# Mutational analysis of a nanobody against a putative pterin-4-alpha-carbinolamine dehydratase

The surface covered by the modelled nanobody consisted mostly of loops. On the target, a putative bacterial pterin-4-alpha-carbinolamine dehydratase, it took in a cysteine-containing loop near the N terminus, the end of a helix bearing glutamate and methionine, and two histidine-containing loops.

Target sequence: MDLLKKKCVPCEGGMPPLNRADAQDYLDEVPSWTLDKDAKRISKEFKFKDFIGAINFVERVADLAEMEGHHPDIHVYYNKVVLELSTHAIGGLSENDFILAAKIDASK

Starting nanobody: QVQLVESGGGMVQPGGSLRLSCAASGFTVSSYFMSWVRRAPGKGPEWVSVIGPYDGSTSYADSVEGRFTISRDNAKNTLYLQMNSLKPEDTALYYCARILSFDHPEGNYWGQGTQVTVSS

Here is the predicted structure of the unmutated complex.
């Protein structure tokens, strides 16, 4: 599958989140991201030379998230940024989480 | 204040067509993801179609692709759903929605809905 060519779309209410096996198949396309033990979110840490580098990255992620309509949780620790992705509407992971992860990786 | 008012629903025979309208006020339609969502009797909401804010890119649920067309008229600040080749399973209450996030629903806004009934 080519996640970079896909667009985030709405998740239907009542749609089940991805199970662990399907989430793992998607994760193989973004192998630098970490799947949590419950298979309900993925995360990745990004490190920068300085604080401004971290903030500039956050702004690029924000622009991308707005273009996709899907938004990560963003944690900034000086020169480090931790991004967490999940789909709150379904209580777990959707294809959107992996689409955005791939696009974030490509935008570095 | 934000308002979304849907219209154009009704009863139609299978194979027929309807055009739904959503008049928006309090914001600019072209600046947001806008969507049609439907709720069939006894079912949860099902996303039907979405149109993006910048280039107006569209996406459709598999169940309606090729039959339904989402569009907007920026001068009238109005969203449309052209529904062709209607089937009984398209029977639902159709909502217009302004979407801030597909993930975080607390900022999304919904209209009151317009009923579409497809039956012989």
């Amino acid at each position: 599958m080519d996640l970079l060519k896909k667009k985030c779309v709405p998740c239907e209410g009542g749609m089940p989140p991805l199970n662990r096996a399907d989430a793992q198949d998607y994760l193989d396309e973004v192998p630098s991201w970490t799947l949590d033990k419950d298979a309900k979110r993925i995360s990745k840490e990004f490190k920068f030379k300085d604080f401004i580098g971290a903030i500039n990255f956050v702004e690029r992620v924000a622009d991308l998230a707005e273009m996709e309509g899907h938004h990560p949780d963003i944690h900034v620790y000086y020169n480090k940024v931790v991004l967490e992705l999940s789909t709150h509407a379904i209580g777990g992971l959707s294809e959107n989480d992996f689409i955005l992860a791939a696009k974030i990786d490509a935008s570095k | 204040q934000v308002q979304l008012v849907e219209s154009g629903g009704g009863m139609v025979q299978p194979g027929g067509s309807l055009r739904l309208s959503c008049a928006a006020s309090g914001f600019t339609v072209s600046s947001y993801f806008m969507s049609w969502v439907r709720r069939a009797p006894g079912k949860g909401p099902e996303w039907v179609s979405v149109i993006g804010p910048y280039d107006g890119s569209t996406s459709y649920a598999d169940s309606v692709e090729g039959r339904f067309t989402i569009s907007r008229d920026n001068a009238k600040n109005t969203l449309y759903l052209q529904m062709n080749s209607l089937k009984p399973e398209d029977t639902a209450l159709y909502y217009c929605a302004r979407i801030l996030s597909f993930d975080h629903p607390e900022g999304n806004y919904w209209g009151q809905g317009t009923q579409v009934t497809v039956s012989s």

All structures were computed, and the effect of each mutation was judged from a model's assessment of the interface, without experimental measurement. Residues were numbered sequentially along each chain, not by an antibody convention. Every mutation was made in the nanobody, and each mutant was compared with the parent sequence, the best design at that point.

## Val50 to Ala

Mutating Val50 to Ala in CDR2 lowered predicted affinity. Alanine offers less hydrophobic surface, but neither the starting design nor the mutant could be placed reliably on the target, so no contact explained the result.

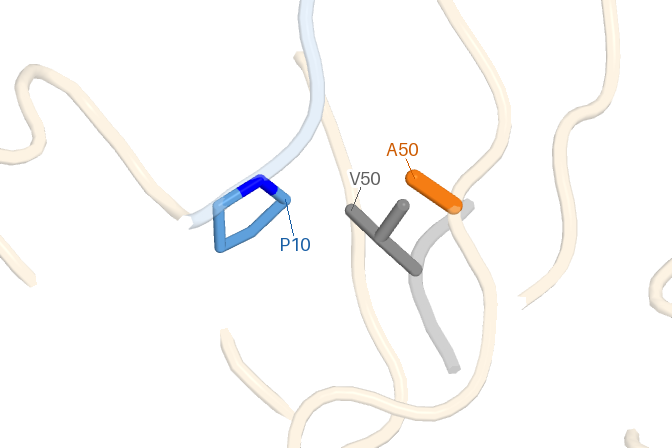
Val50 to Ala near target Pro10, with the old side chain in gray, the new one in orange and the target in blue. Throughout, dashed lines are the polar contacts of just the one model drawn; the discussion ignores those that don't recur across predictions.

## Phe102 to Asn

The CDR3 mutant Phe102 to Asn was less likely to bind, by the model. An aromatic ring gave way to a small polar amide, with the binding orientation uncertain both before and after.

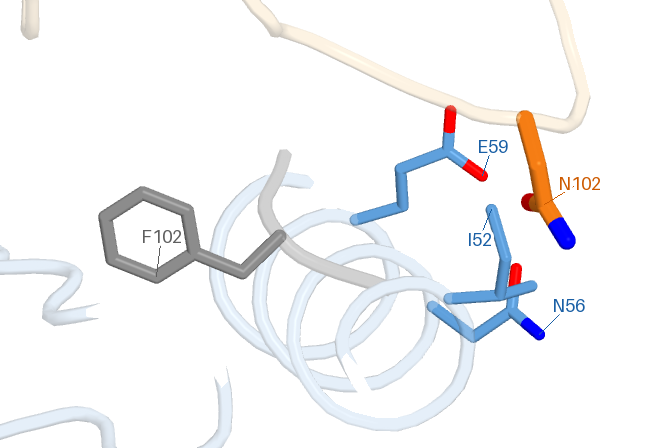
Phe102 to Asn with target Ile52, Asn56 and Glu59, the parent superimposed on the mutant's pose.

## Ser59 to Phe and Phe102 to Arg

Combining Ser59 to Phe in CDR2 with Phe102 to Arg was expected to give a weaker binder. One loop gained a ring while the other traded a ring for a positive charge. No dependable pose emerged, and the two effects could not be separated.

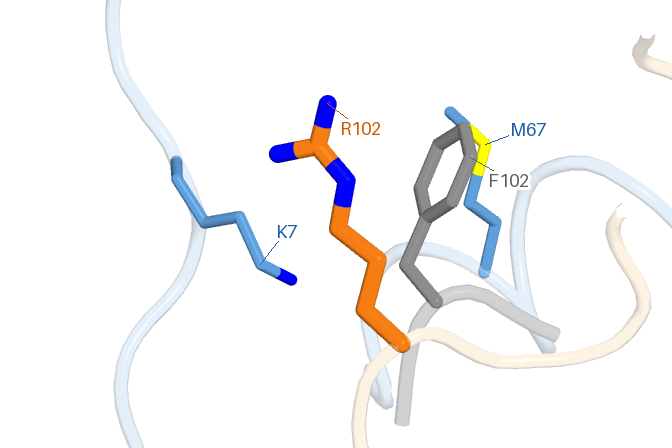
Phe102 to Arg with target Lys7 and Met67, the parent superimposed on the mutant's pose.

## Asp103 to Leu

Predicted affinity was lower after mutation of Asp103 to Leu in CDR3. Replacing the carboxylate with a hydrophobic group of similar shape left the nanobody's placement unresolved.

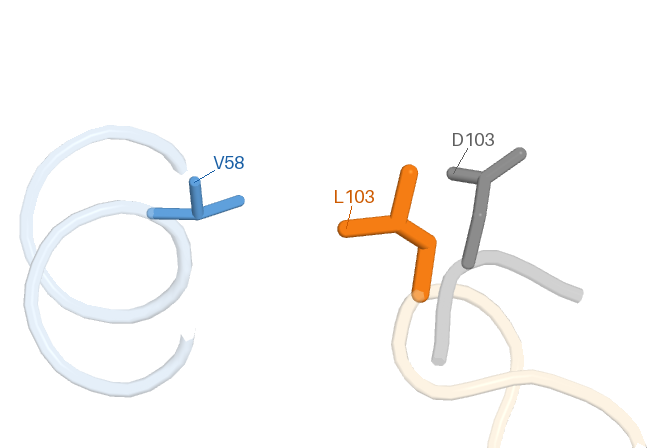
Asp103 to Leu with target Val58, the parent overlaid on the mutant's pose.

## Ser59 to Met and Asp103 to Thr

Together, Ser59 to Met and Asp103 to Thr made binding less likely, by the model. The pair added a flexible nonpolar chain and removed a charge, but the complex was too uncertain to interpret.

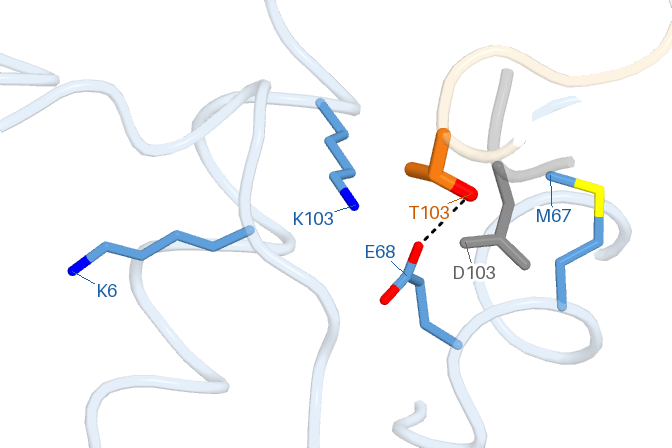
Asp103 to Thr with target Lys6, Met67, Glu68 and Lys103, the parent overlaid on the mutant's pose.

## Phe102 to Ser

The Phe102 to Ser mutant was expected to be a weaker binder. As with asparagine, a small polar residue seemed a poor substitute for the ring, although no trustworthy contacts showed why. The starting design remained the parent sequence.

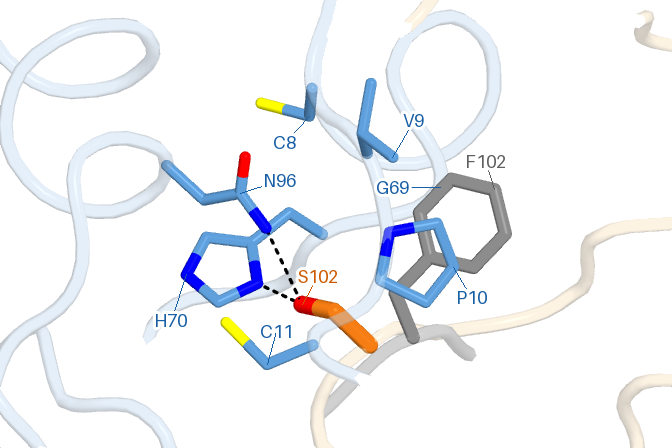
Phe102 to Ser among target Cys8, Val9, Pro10 and Gly69.

## Gly52 to Asn

Mutating Gly52 to Asn in CDR2 gave a far higher predicted affinity. The previously unsettled nanobody now adopted a defined pose, in which Asn52 hydrogen-bonded to the backbone of target Met67. Helix ends often expose unpaired backbone groups, and a short amide probably suited this one as an anchor. This mutant became the parent sequence.

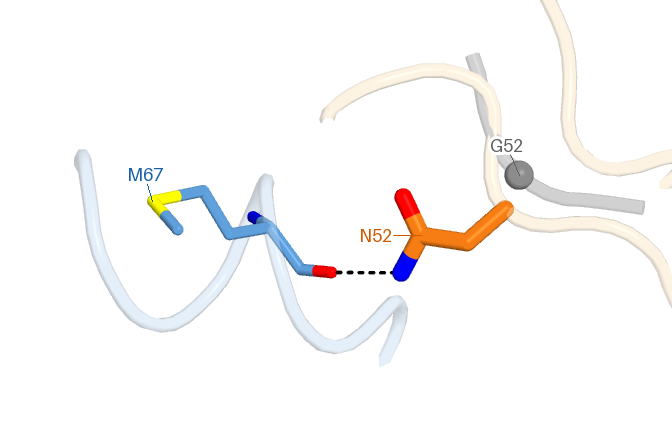
Gly52 to Asn beside target Met67.

## Phe102 to Ile

With Phe102 changed to Ile, the nanobody was far less likely to bind, by the model. Phe102 had rested against target Cys8, Val9, Pro10 and Gly69, its backbone hydrogen-bonded to that of Gly69. The mutant had no reliable pose, suggesting that hydrophobicity alone could not replace a flat ring spanning two target loops.

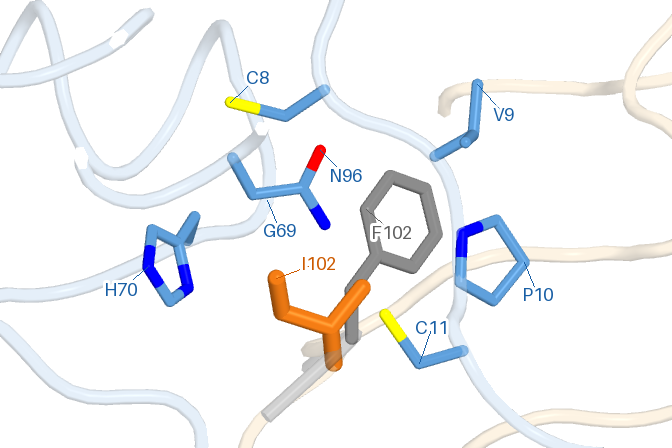
Phe102 to Ile among target Cys8, Val9, Pro10 and Gly69.

## Asn52 to Gly and Ser57 to Tyr

Predicted affinity fell sharply when Asn52 to Gly was paired with Ser57 to Tyr in CDR2. In the parent, Asn52 had bonded to the backbone of target Met67, and Ser57 to target Lys7, whereas the mutant could not be placed with confidence. Restoring glycine plausibly accounted for the loss, leaving the tyrosine's effect unknown.

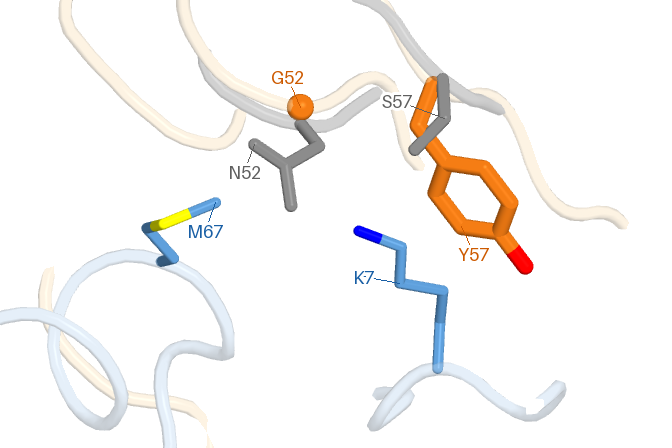
Asn52 to Gly and Ser57 to Tyr with target Lys7 and Met67.

## Ser57 to Arg and Ser59 to Met

The mutant carrying Ser57 to Arg and Ser59 to Met was expected to bind more weakly. Met59 lay against target Lys7 and Val9, which serine had only grazed. Arg57, however, lost serine's hydrogen bond to target Lys7 and set its own positive charge against that lysine. Repulsion may have outweighed the added packing.

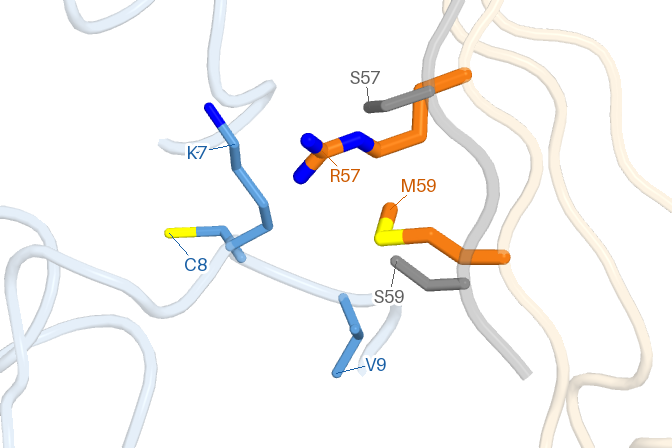
Ser57 to Arg and Ser59 to Met with target Lys7, Cys8 and Val9.

## Asn52 to Ser and Phe102 to Ser

Asn52 to Ser together with Phe102 to Ser made binding much less likely, by the model. The parent's bond to target Met67 and its ring contacts around target Pro10 gave way to an uncertain pose. Serine may have been too short for either role, though the damage could not be apportioned.

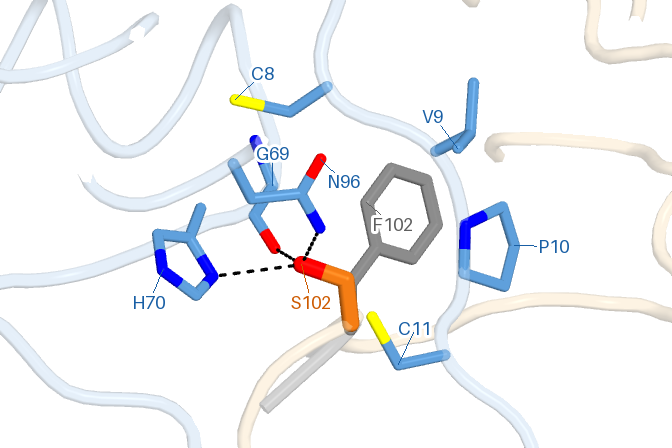
Phe102 to Ser with target Cys8, Val9, Pro10 and Gly69.

## Phe33 to Ser

In CDR1, Phe33 to Ser gave a far lower predicted affinity. The ring had covered target Glu68 and Gly69, and without it the model found no convincing orientation. Glycine leaves its backbone exposed, probably offering a flat surface that a ring could cover and serine could not.

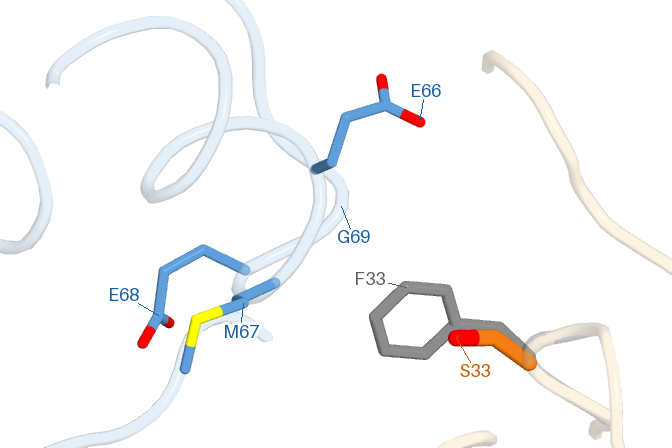
Phe33 to Ser with target Glu66 through Gly69, the mutant superimposed on the parent's pose.

## Tyr54 to Leu and Asp103 to Asn

The combination of Tyr54 to Leu in CDR2 and Asp103 to Asn was expected to yield a stronger binder. Leu54 retained tyrosine's contacts with target Glu66 and Met67. Asp103 had lain against target His70 and Thr87, with a main-chain hydrogen bond to Ala89. Asn103 kept these, reached target His71, and added hydrogen bonds to target His70 and the backbones of His71, Ser86 and His88.

Nearby, nanobody His104 gained a bond to the backbone of target His71. Target Lys7 exchanged its salt bridge with nanobody Asp55 and its bond to Ser57 for bonds to Ser59 and the Thr58 backbone. An amide can donate hydrogen bonds to backbone carbonyls where a carboxylate cannot, which may explain the gain, but neither mutation was tested alone. Both were carried into the new parent sequence.

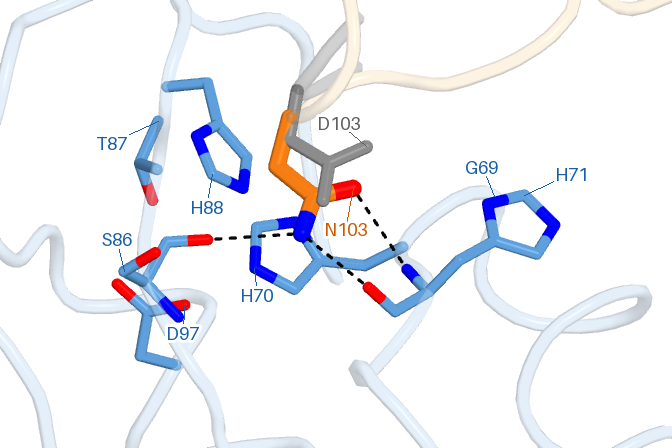
Asp103 to Asn among target His70, His71, Ser86, Thr87 and His88.

## His104 to Ser

Predicted affinity was lower for the CDR3 mutant His104 to Ser. Histidine had nestled against target His71 and His88 and bonded to the His71 backbone, whereas serine only brushed target Ala89. The bond from Ser59 to target Lys7 also disappeared. Serine was probably too small to reach the histidine pair.

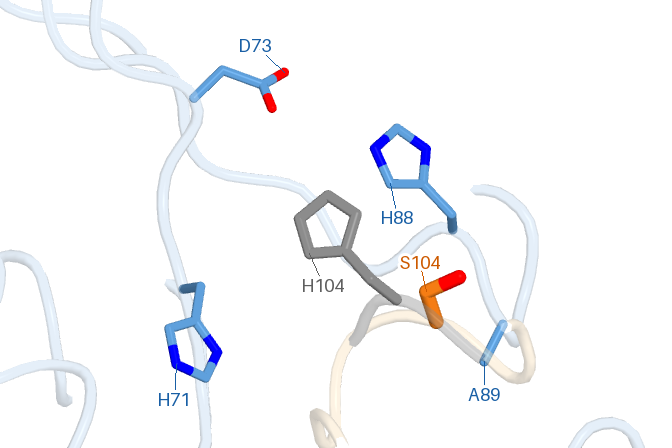
His104 to Ser with target His71, Asp73, His88 and Ala89.

## Asn103 to Phe

Mutating Asn103 to Phe left the nanobody far less likely to bind, by the model. Asparagine had hydrogen-bonded to both histidine-containing loops of the target, and the mutant lacked a credible pose. A bulky nonpolar ring presumably fitted this polar space poorly.

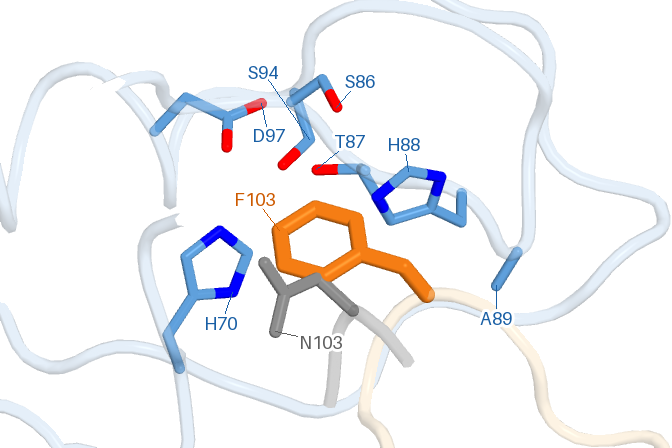
Asn103 to Phe with target His70, Thr87, His88 and Asp97, the mutant overlaid on the parent's pose.

## Thr58 to Gln

Thr58 to Gln in CDR2 left predicted affinity essentially unchanged. Threonine's backbone bond to target Lys7 was lost, as was the bond from Ser59, and glutamine made no persistent contact. These bonds therefore appeared to contribute little. The parent sequence was retained.

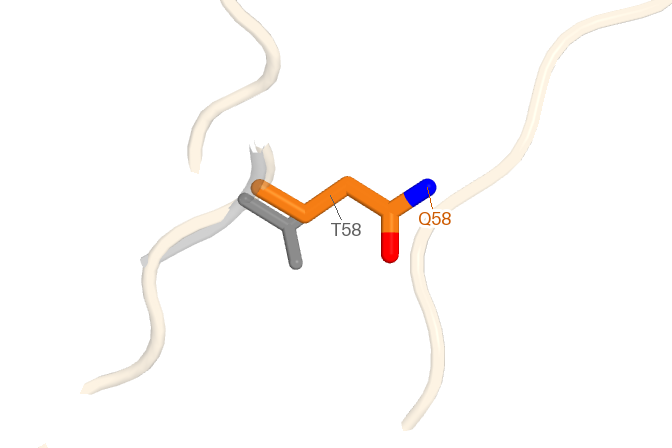
Thr58 to Gln, with no target residue near enough to be drawn.

## Phe102 to Ile alongside Leu54 and Asn103

Repeated in the current parent, Phe102 to Ile was expected to produce a much weaker binder. The ring had still bridged target Cys8, Val9, Pro10 and Gly69, and the pose again became unreliable without it. The added bonds at neighbouring Asn103 apparently could not compensate.

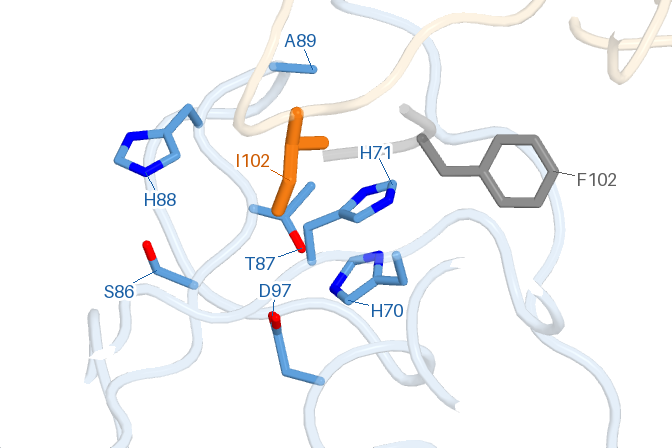
Phe102 to Ile with target His70, His71, Thr87 and His88, the mutant overlaid on the parent's pose.

## Asn52 to Trp

The Asn52 to Trp mutant had a far lower predicted affinity. Tryptophan gave up the bond to the backbone of target Met67 and leaned instead on target Lys7 and Cys8. Leu54 lost contact with target Glu66 and Met67, while Ser57 replaced Thr58 as a partner of target Lys7. The large indole seemed to displace CDR2 from the helix end.

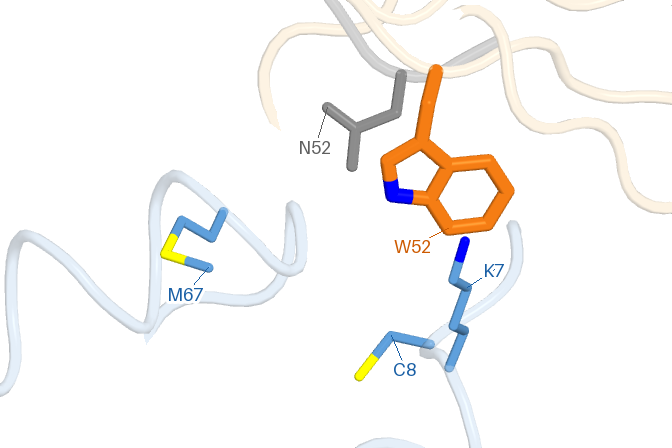
Asn52 to Trp with target Lys7, Cys8 and Met67.

## Asn103 to Gly and His104 to Tyr

With Asn103 to Gly and His104 to Tyr, the nanobody was about as likely to bind as its parent, by the model. Gly103 lacked the amide's contacts, but its backbone bonded to target His70, His88 and Ala89. Tyr104 stayed against target His71 and His88, exchanging the His71 backbone bond for bonds to target Asp73 and His88. Ser59 lost its bond to target Lys7. Tyrosine may have offset the missing amide, or main-chain bonds may have sufficed at position 103. Neither mutation was kept.

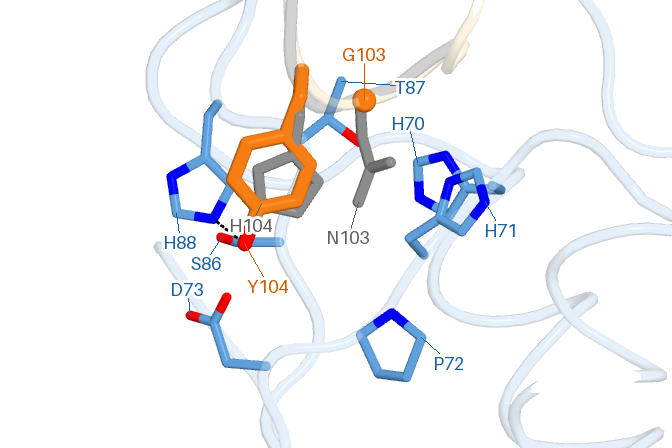
Asn103 to Gly and His104 to Tyr with target His70, His71, Asp73 and His88.

## The preferred design and the target's requirements

The best design carried Gly52 to Asn, Tyr54 to Leu and Asp103 to Asn. Its predicted affinity was far higher than that of the starting nanobody, and its interface was modelled with moderate confidence.

Final sequence: QVQLVESGGGMVQPGGSLRLSCAASGFTVSSYFMSWVRRAPGKGPEWVSVINPLDGSTSYADSVEGRFTISRDNAKNTLYLQMNSLKPEDTALYYCARILSFNHPEGNYWGQGTQVTVSS

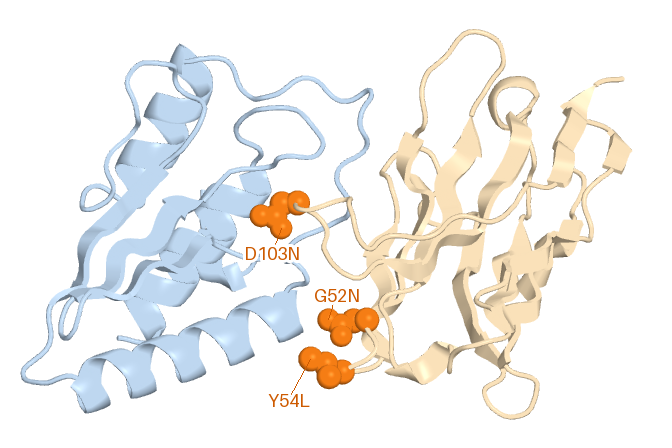
The final complex, with the target in pale blue, the nanobody in pale orange and the mutated side chains as orange spheres.

The predictions favored a nanobody that met exposed target backbone with compact polar groups and covered the adjoining loops with rings. The clearest preferences were Asn52, bonded to the backbone of target Met67, Phe33 over target Glu68 and Gly69, and Phe102 between target Gly69 and the loop around Pro10. At the target's histidine loops, they favored Asn103 with His104, although Gly103 with Tyr104 served about equally well. Nanobody Trp47, Val50 and Ile99 surrounded target Pro10, and Leu54 covered the helix end, but their individual contributions were less well established.

The predictions argued against glycine or tryptophan at nanobody position 52, removal of the ring at 33, 102 or 104, phenylalanine at 103 and, more tentatively, a positive charge beside target Lys7. The hydrogen bonds from nanobody Thr58 and Ser59 to that lysine appeared dispensable.